Engineer: What is the target, and where does the binder sit on it?

Analyst: It is the endodeoxyribonuclease RusA from Collinsella, or possibly one domain of it. The site spans several strands and their neighboring loops.

Engineer: Here is the target sequence: MARRELIDRLEFFIPTNRVAKNGRKQGMDGLNEIVRQSRGNVHLANKRKYENERHVAKYALEAMKEAGWVADERLCFVELTFIEPDKRRDDDNVFAGAKYILDALCRPHPRGGRIIHSNGVGAFFDDDPFHVALHCKRGEPDKQNPGVRVRITRMVEDGS

And here is the starting design, a 63-residue minibinder: QSGREIPAVIRAAFDDEREAERYARETAAEMRKEFPDYSVVISRAFYDGKYYVYVIVTREVEQ

Here is the predicted structure of the unmutated complex.
């Protein structure tokens, strides 16, 4: 009899990729940075978006390999806990980062004649209501180790 | 309902936001009563003109 070895929960921490000129660690990009990217030089905006997705993907892929995580088509509960260095940024600003985090976690898949989320690591199948239920929250501030904790739990839908 | 497998999700979609919120709140209350030692979380999405709600029951795993 073959034994299933798939795990149902993946958990990892993404340390911030942002450091101020004075060496202080900052929270990961939020709404203000995303909006500035869209209004500024498109080359720099695209580079920064790619940097964020690559950064997320690095830690996700490492965790997936270590845990033996393989996506399946079940709905995933994705919890993002944002660890800010302080309380200065509000939730609307901070939680905007969920977009690029989910993009980096999603499976590349076809849409409209092209592949979307082409840099995604495939922690889950799609970022629609049938594959992801998202919950964002804040953790205790941490000046030394700001970042985002990710917890992905495969769900069992009770359909009887 | 004691046979329900955890982690569990109850997902529903509505045309009306107030109905979606009422359903989510009532369902979460029932799940908290049935599973007092578990985490119960409401998640929401608006997609393709519909209000989705998720009532999610999980075990906490602390890091």
């Amino acid at each position: 009899m073959a034994r299933r070895e798939l795990i149902d929960r993946l958990e990892f921490f993404i340390p911030t990729n942002r450091v101020a000129k004075n060496g202080r660690k900052q929270g990961m990009d939020g709404l203000n940075e995303i909006v500035r990217q869209s209004r500024g030089n498109v080359h720099l905006a695209n580079k920064r978006k790619y940097e964020n997705e690559r950064h997320v993907a690095k830690y996700a892929l490492e965790a997936m390999k270590e845990a033996g995580w393989v996506a399946d088509e079940r709905l995933c509960f994705v919890e993002l806990t944002f660890i800010e260095p302080d309380k200065r940024r509000d939730d609307d600003n901070v939680f905007a980062g969920a977009k690029y985090i989910l993009d980096a976690l999603c499976r590349p898949h076809p849409r409209g004649g092209r592949i979307i989320h082409s840099n995604g690591v495939g922690a889950f199948f799609d970022d629609d209501p049938f594959h992801v239920a998202l919950h964002c929250k804040r953790g205790e501030p941490d000046k030394q180790n700001p970042g985002v904790r990710v917890r992905i739990t495969r769900m069992v839908e009770d359909g009887s | 309902q004691s046979g329900r497998e955890i982690p569990a999700v109850i997902r529903a979609a509505f045309d009306d936001e107030r109905e979606a919120e009422r359903y989510a709140r009532e369902t979460a209350a029932e799940m908290r009563k049935e599973f007092p030692d578990y985490s119960v979380v409401i998640s929401r999405a608006f997609y393709d003109g519909k209000y989705y709600v998720y009532v999610i029951v999980t075990r906490e795993v602390e890091q």

How do they meet?

Analyst: The binder uses mainly its strands to cover the target's Leu75, Phe77, Pro129, Phe130 and Met155, with salt bridges to Arg151, Glu157 and Asp158. All structures and binding outcomes here are computed, not measured.

Engineer: Each round modifies the template, meaning the best design so far. What does the replacement A8N do?

Analyst: It ranks level with the template. Ala8, on the binder's second strand, grazes the target's Met155 and Val156, and asparagine only brushes Val156 and Asp158. The binder's Pro7 loses a backbone hydrogen bond to Val156, at no evident cost.

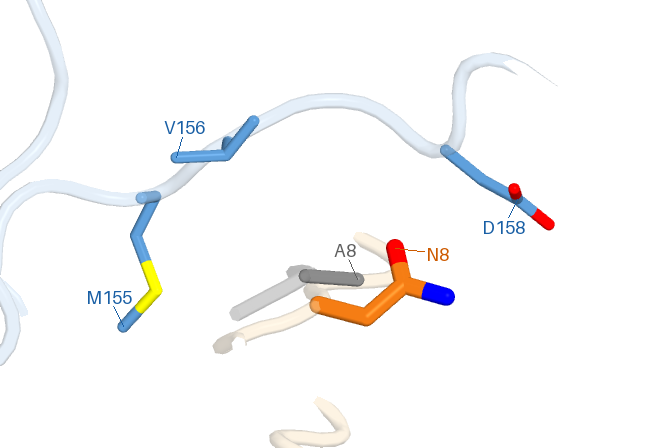
A8N is shown near the target's Met155, Val156 and Asp158, with the old side chain gray, the new one orange and target residues blue. Here and below, any dashes link polar atoms that lie close in one sampled model; the description keeps to bonds found in a majority of the models.

Engineer: And R4K, on the first strand?

Analyst: The score hardly moves. Arg4 forms a salt bridge with the target's Asp158, while lysine finds no lasting partner, so that bridge seems dispensable.

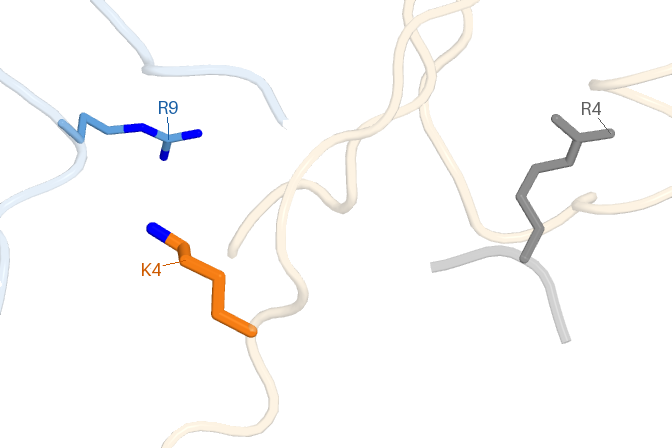
R4K is shown with the target's Arg9, the old binder overlaid on the new pose.

Engineer: What about P7I, S43Y and Y47A together?

Analyst: They score far below the template, with no reliable pose. In the template, the loop residue Pro7 rests on the target's Thr153 and Met155. On the third strand, Ser43 hydrogen-bonds to the target's Leu134 backbone, and Tyr47 lies against Asp128 and Pro129. Added bulk or lost packing could be responsible, but the effects cannot be separated.

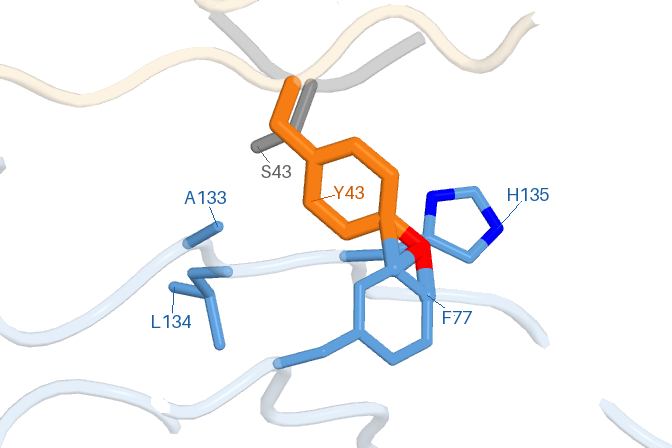
S43Y is shown with the target's Phe77, Ala133, Leu134 and His135.

Engineer: How does R59H fare, on the fourth strand?

Analyst: It ranks about the same. Arg59 only skims the target's Arg9, and histidine has no steady contact. The binder's Thr58 picks up the target's Phe77, without apparent benefit.

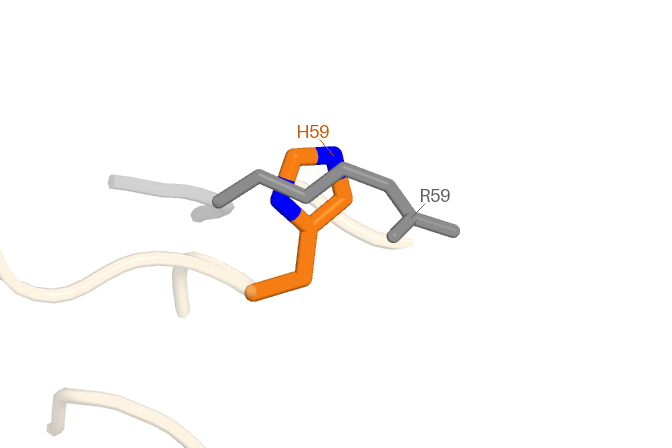
R59H is shown, with no target residue close enough to draw.

Engineer: And I56Y, on the same strand?

Analyst: That ranks lower, and the pose becomes uncertain. Ile56 packs against the target's Phe77 and Met155. A compact hydrocarbon suits those greasy neighbors, and tyrosine is probably too large or too polar for the space.

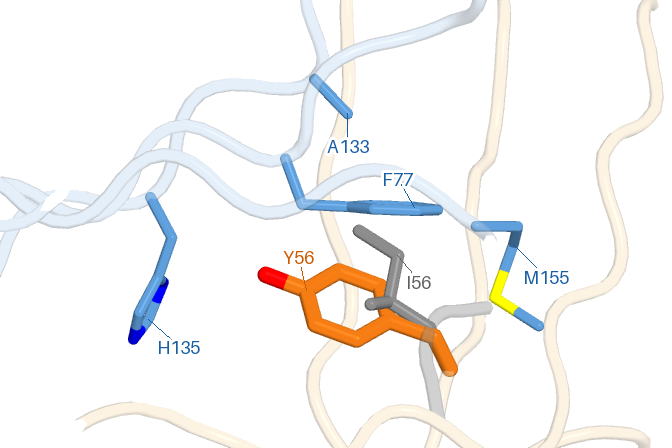
I56Y is shown with the target's Phe77, Ala133, His135 and Met155.

Engineer: What happens with Y52H?

Analyst: It scores on a par with the template. Histidine lies against the target's Pro129 and Phe130 just as Tyr52 does, suggesting that either flat ring will serve.

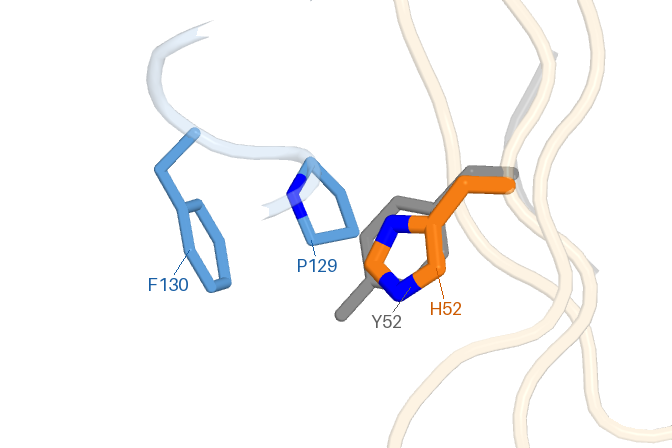
Y52H is shown with the target's Pro129 and Phe130.

Engineer: And Q63D, at the binder's C-terminus?

Analyst: The ranking is essentially unchanged. Neither glutamine nor aspartate stays in touch with the target, so the added charge has no evident partner.

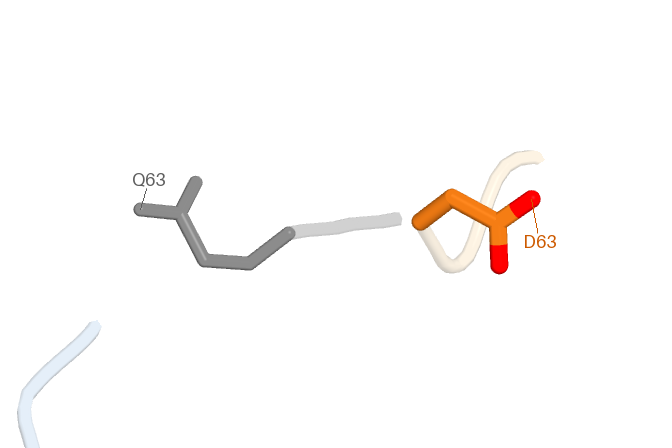
Q63D is shown with the old binder overlaid on the new pose and no target residue near enough to draw.

Engineer: What does Y47F do?

Analyst: It also scores about even. Phenylalanine keeps the tyrosine's packing on the target's Asp128 and Pro129, so the hydroxyl appears unnecessary. The template is still the starting design.

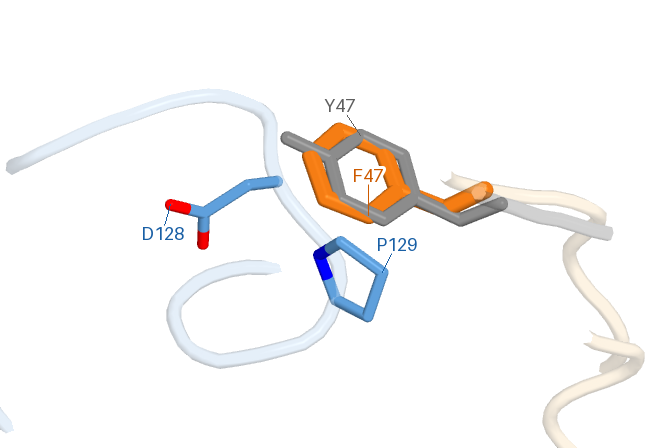
Y47F is shown with the target's Asp128 and Pro129.

Engineer: What about A8K?

Analyst: It scores above the template. Where alanine just grazes the target's Met155 and Val156, lysine packs against Asp158 and forms a salt bridge. Its reach and positive charge plausibly supply what asparagine could not. Lys8 is carried forward.

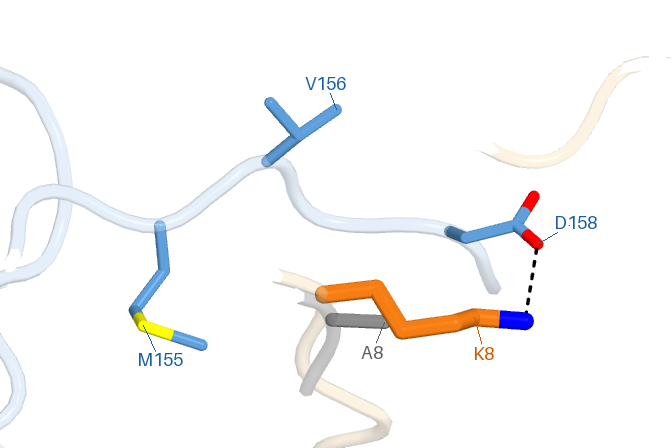
A8K is shown with the target's Met155, Val156 and Asp158.

Engineer: On that template, how does R4L fare?

Analyst: It ranks higher and becomes the new template. With Lys8 present, Arg4 has no steady contact, whereas leucine packs on the target's Phe77 and Arg151. The pose shifts too. The binder's Ile6 gains the target's Phe77 and Thr153, and Ser2 makes a backbone hydrogen bond to the target's Arg9. Meanwhile, Pro7 leaves Thr153 and Met155, and Val9 leaves Leu75. The gain probably reflects fuller hydrophobic coverage of Phe77.

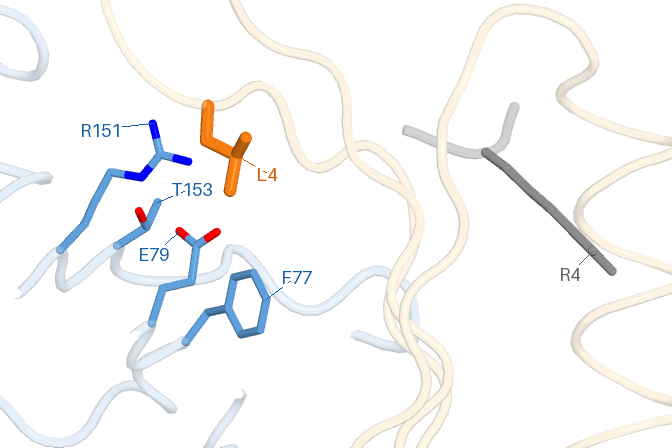
R4L is shown with the target's Phe77, Glu79, Arg151 and Thr153, the old binder overlaid on the new pose.

Engineer: What comes of combining V9M, I42T and S43Y?

Analyst: The design ranks far lower and has no dependable pose. In the template, Val9 packs on the target's Met155, Ile42 brushes His135, and Ser43 sits against Ala133 while hydrogen-bonding to the Leu134 backbone. Both designs carrying S43Y lose their pose, which hints at crowding, but that replacement is not isolated in either.

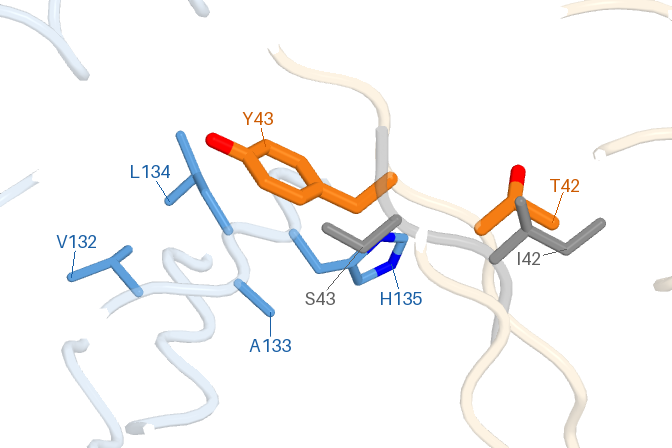
S43Y and I42T are shown with the target's Val132, Ala133, Leu134 and His135.

Engineer: And S2T, V9T and Y54A?

Analyst: Together they score far below the template. Thr2 keeps the backbone bond to the target's Arg9, and Thr9 still meets Met155. Tyr54, on the fourth strand, packs on the target's Leu75, Pro129 and Ala133 and hydrogen-bonds to the Pro129 backbone, but alanine merely grazes Ala133. The binder's Arg11 gains contact with Leu75. The missing ring is the likeliest cause, though the other replacements may contribute.

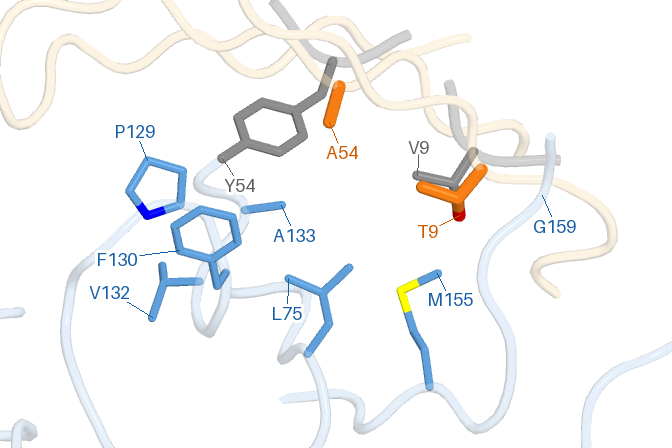
Y54A and V9T are shown with target residues including Leu75, Pro129, Ala133 and Met155.

Engineer: What does V41I do, on the third strand?

Analyst: It ranks alongside the template. Both side chains pack on the target's Phe77 and His135, so an extra carbon seems to fit without adding anything.

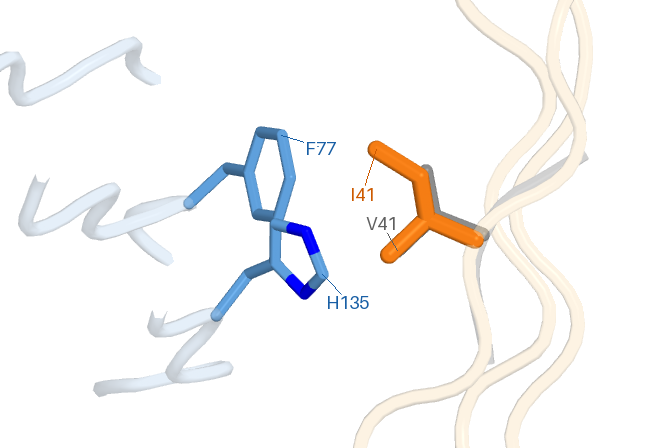
V41I is shown with the target's Phe77 and His135.

Engineer: How about R11L, V41Y and E60D?

Analyst: That combination ranks far lower, with no trustworthy pose. Arg11 normally hydrogen-bonds to the target's Pro129 backbone and lies on Phe130, Val41 meets Phe77 and His135, and Glu60 pairs with Arg151. Leucine's side chain cannot donate that bond, tyrosine may crowd its neighbors, and aspartate may fall short. Any of these could matter.

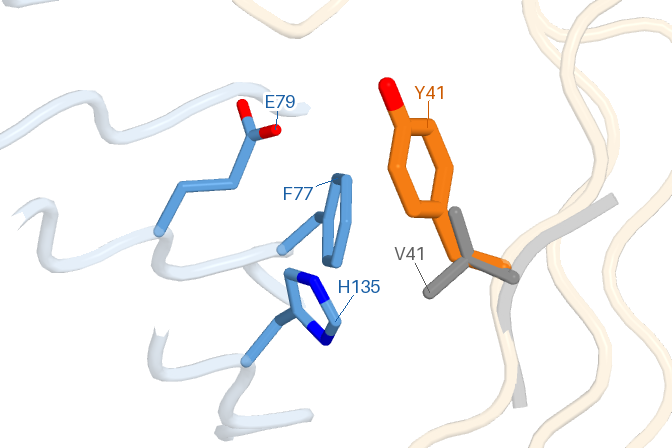
V41Y is shown with the target's Phe77, Glu79 and His135.

Engineer: And G3I, V9Y and Y23F?

Analyst: They score about the same as the template, so none is kept. Ile3 packs on the target's Arg9, which glycine only skims. Tyr9 adds Leu75 to valine's contact with Met155. Position 23, in the binder's helix, stays clear of the target either way. The extra packing brings no net gain.

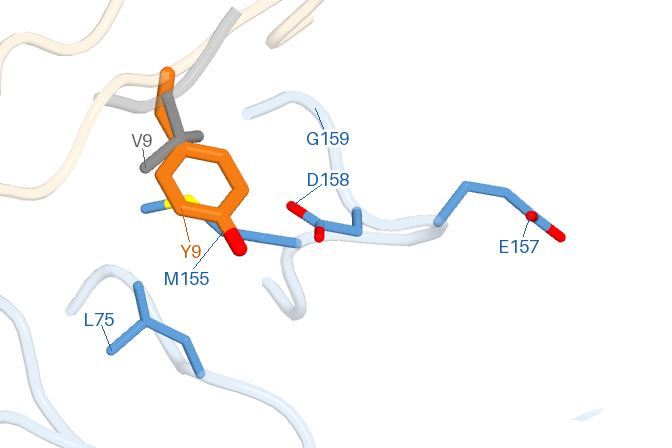
V9Y is shown with target residues including Leu75, Met155 and Glu157.

Engineer: What about M31Q, also in the helix?

Analyst: It scores below the template, although neither residue has a steady target contact. The pose shifts: the binder's Leu4 leaves Phe77 and Arg151, Ser2 loses its bond to the target's Arg9, and Pro7 returns to Thr153, Met155 and Val156. Methionine may support the binder's own fold in a way that polar glutamine cannot.

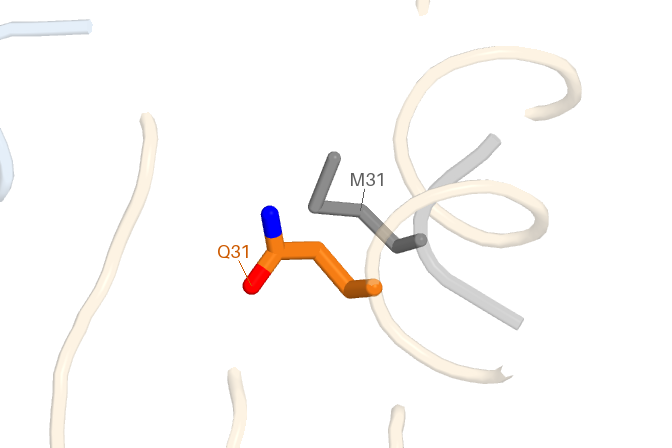
M31Q is shown, with no target residue within drawing range.

Engineer: How do V9Y, D16T and Y54F fare?

Analyst: They rank higher, and all three enter the template. Tyr9 again reaches the target's Leu75 as well as Met155. Phe54 retains the packing on Leu75, Pro129 and Ala133 but gives up the hydrogen bond. Position 16, in a loop, has no steady contact before or after. A more continuous hydrophobic surface around Leu75 might help, but V9Y brought no gain in different company, and no single replacement can take the credit.

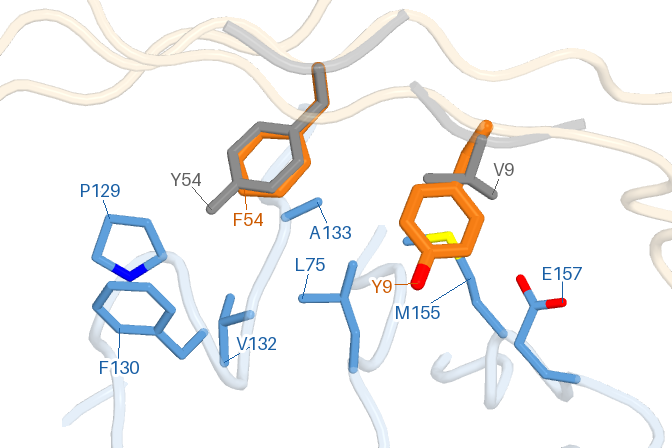
Y54F and V9Y are shown with target residues including Leu75, Pro129, Ala133 and Met155.

Engineer: And G3I alone, on this template?

Analyst: It ranks about even, so Gly3 stays. Glycine brushes the target's Arg9 and Arg151, and isoleucine packs on Arg9, but that contact seems to add little.

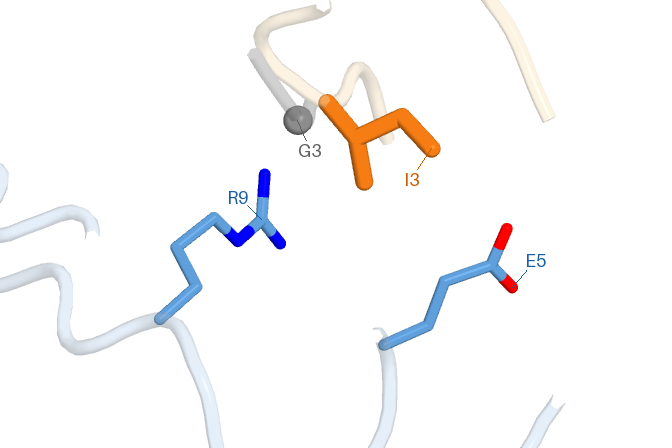
G3I is shown with the target's Glu5 and Arg9.

Engineer: Which design is best overall?

Analyst: The one carrying R4L, A8K, V9Y, D16T and Y54F. It ranks far higher than the start, and its predicted interface is confident.

Its sequence is: QSGLEIPKYIRAAFDTEREAERYARETAAEMRKEFPDYSVVISRAFYDGKYYVFVIVTREVEQ

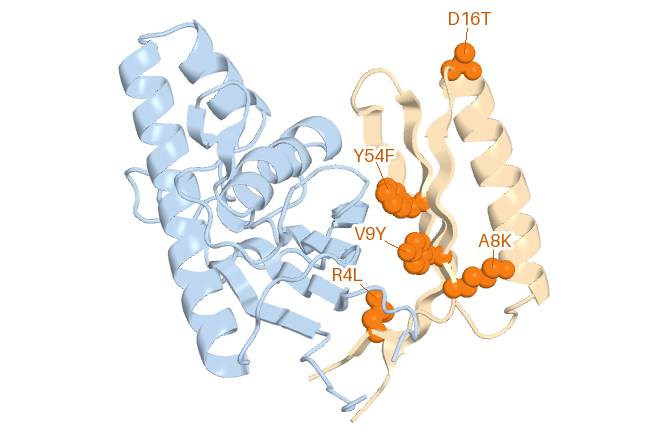
The final complex is shown with the target pale blue, the binder pale orange and side chains that differ from the start as orange spheres.

Engineer: So what does this target want from a binder?

Analyst: The predictions favor broad hydrophobic coverage. The binder's Leu4, Ile6, Val41 and Ile56 surround the target's Phe77 with aliphatic side chains, and isoleucine also serves at 41. Tyr9 covers the target's Leu75 and Met155. Rings at binder positions 47, 52 and 54 meet the loop around Pro129, with no apparent need for their hydroxyls.

Polar contacts persist from the binder's Arg11 and Ser43 to the target's backbone and from Glu60 to Arg151, though none is tested alone. Lysine is favored at position 8, even if its bridge to Asp158 is not among the final design's steady contacts.

The predictions argue against tyrosine at 56 and glutamine at 31. Less certainly, since the evidence comes from combined replacements, they also discourage large rings at 41 or 43 and removing the rings at 47 or 54.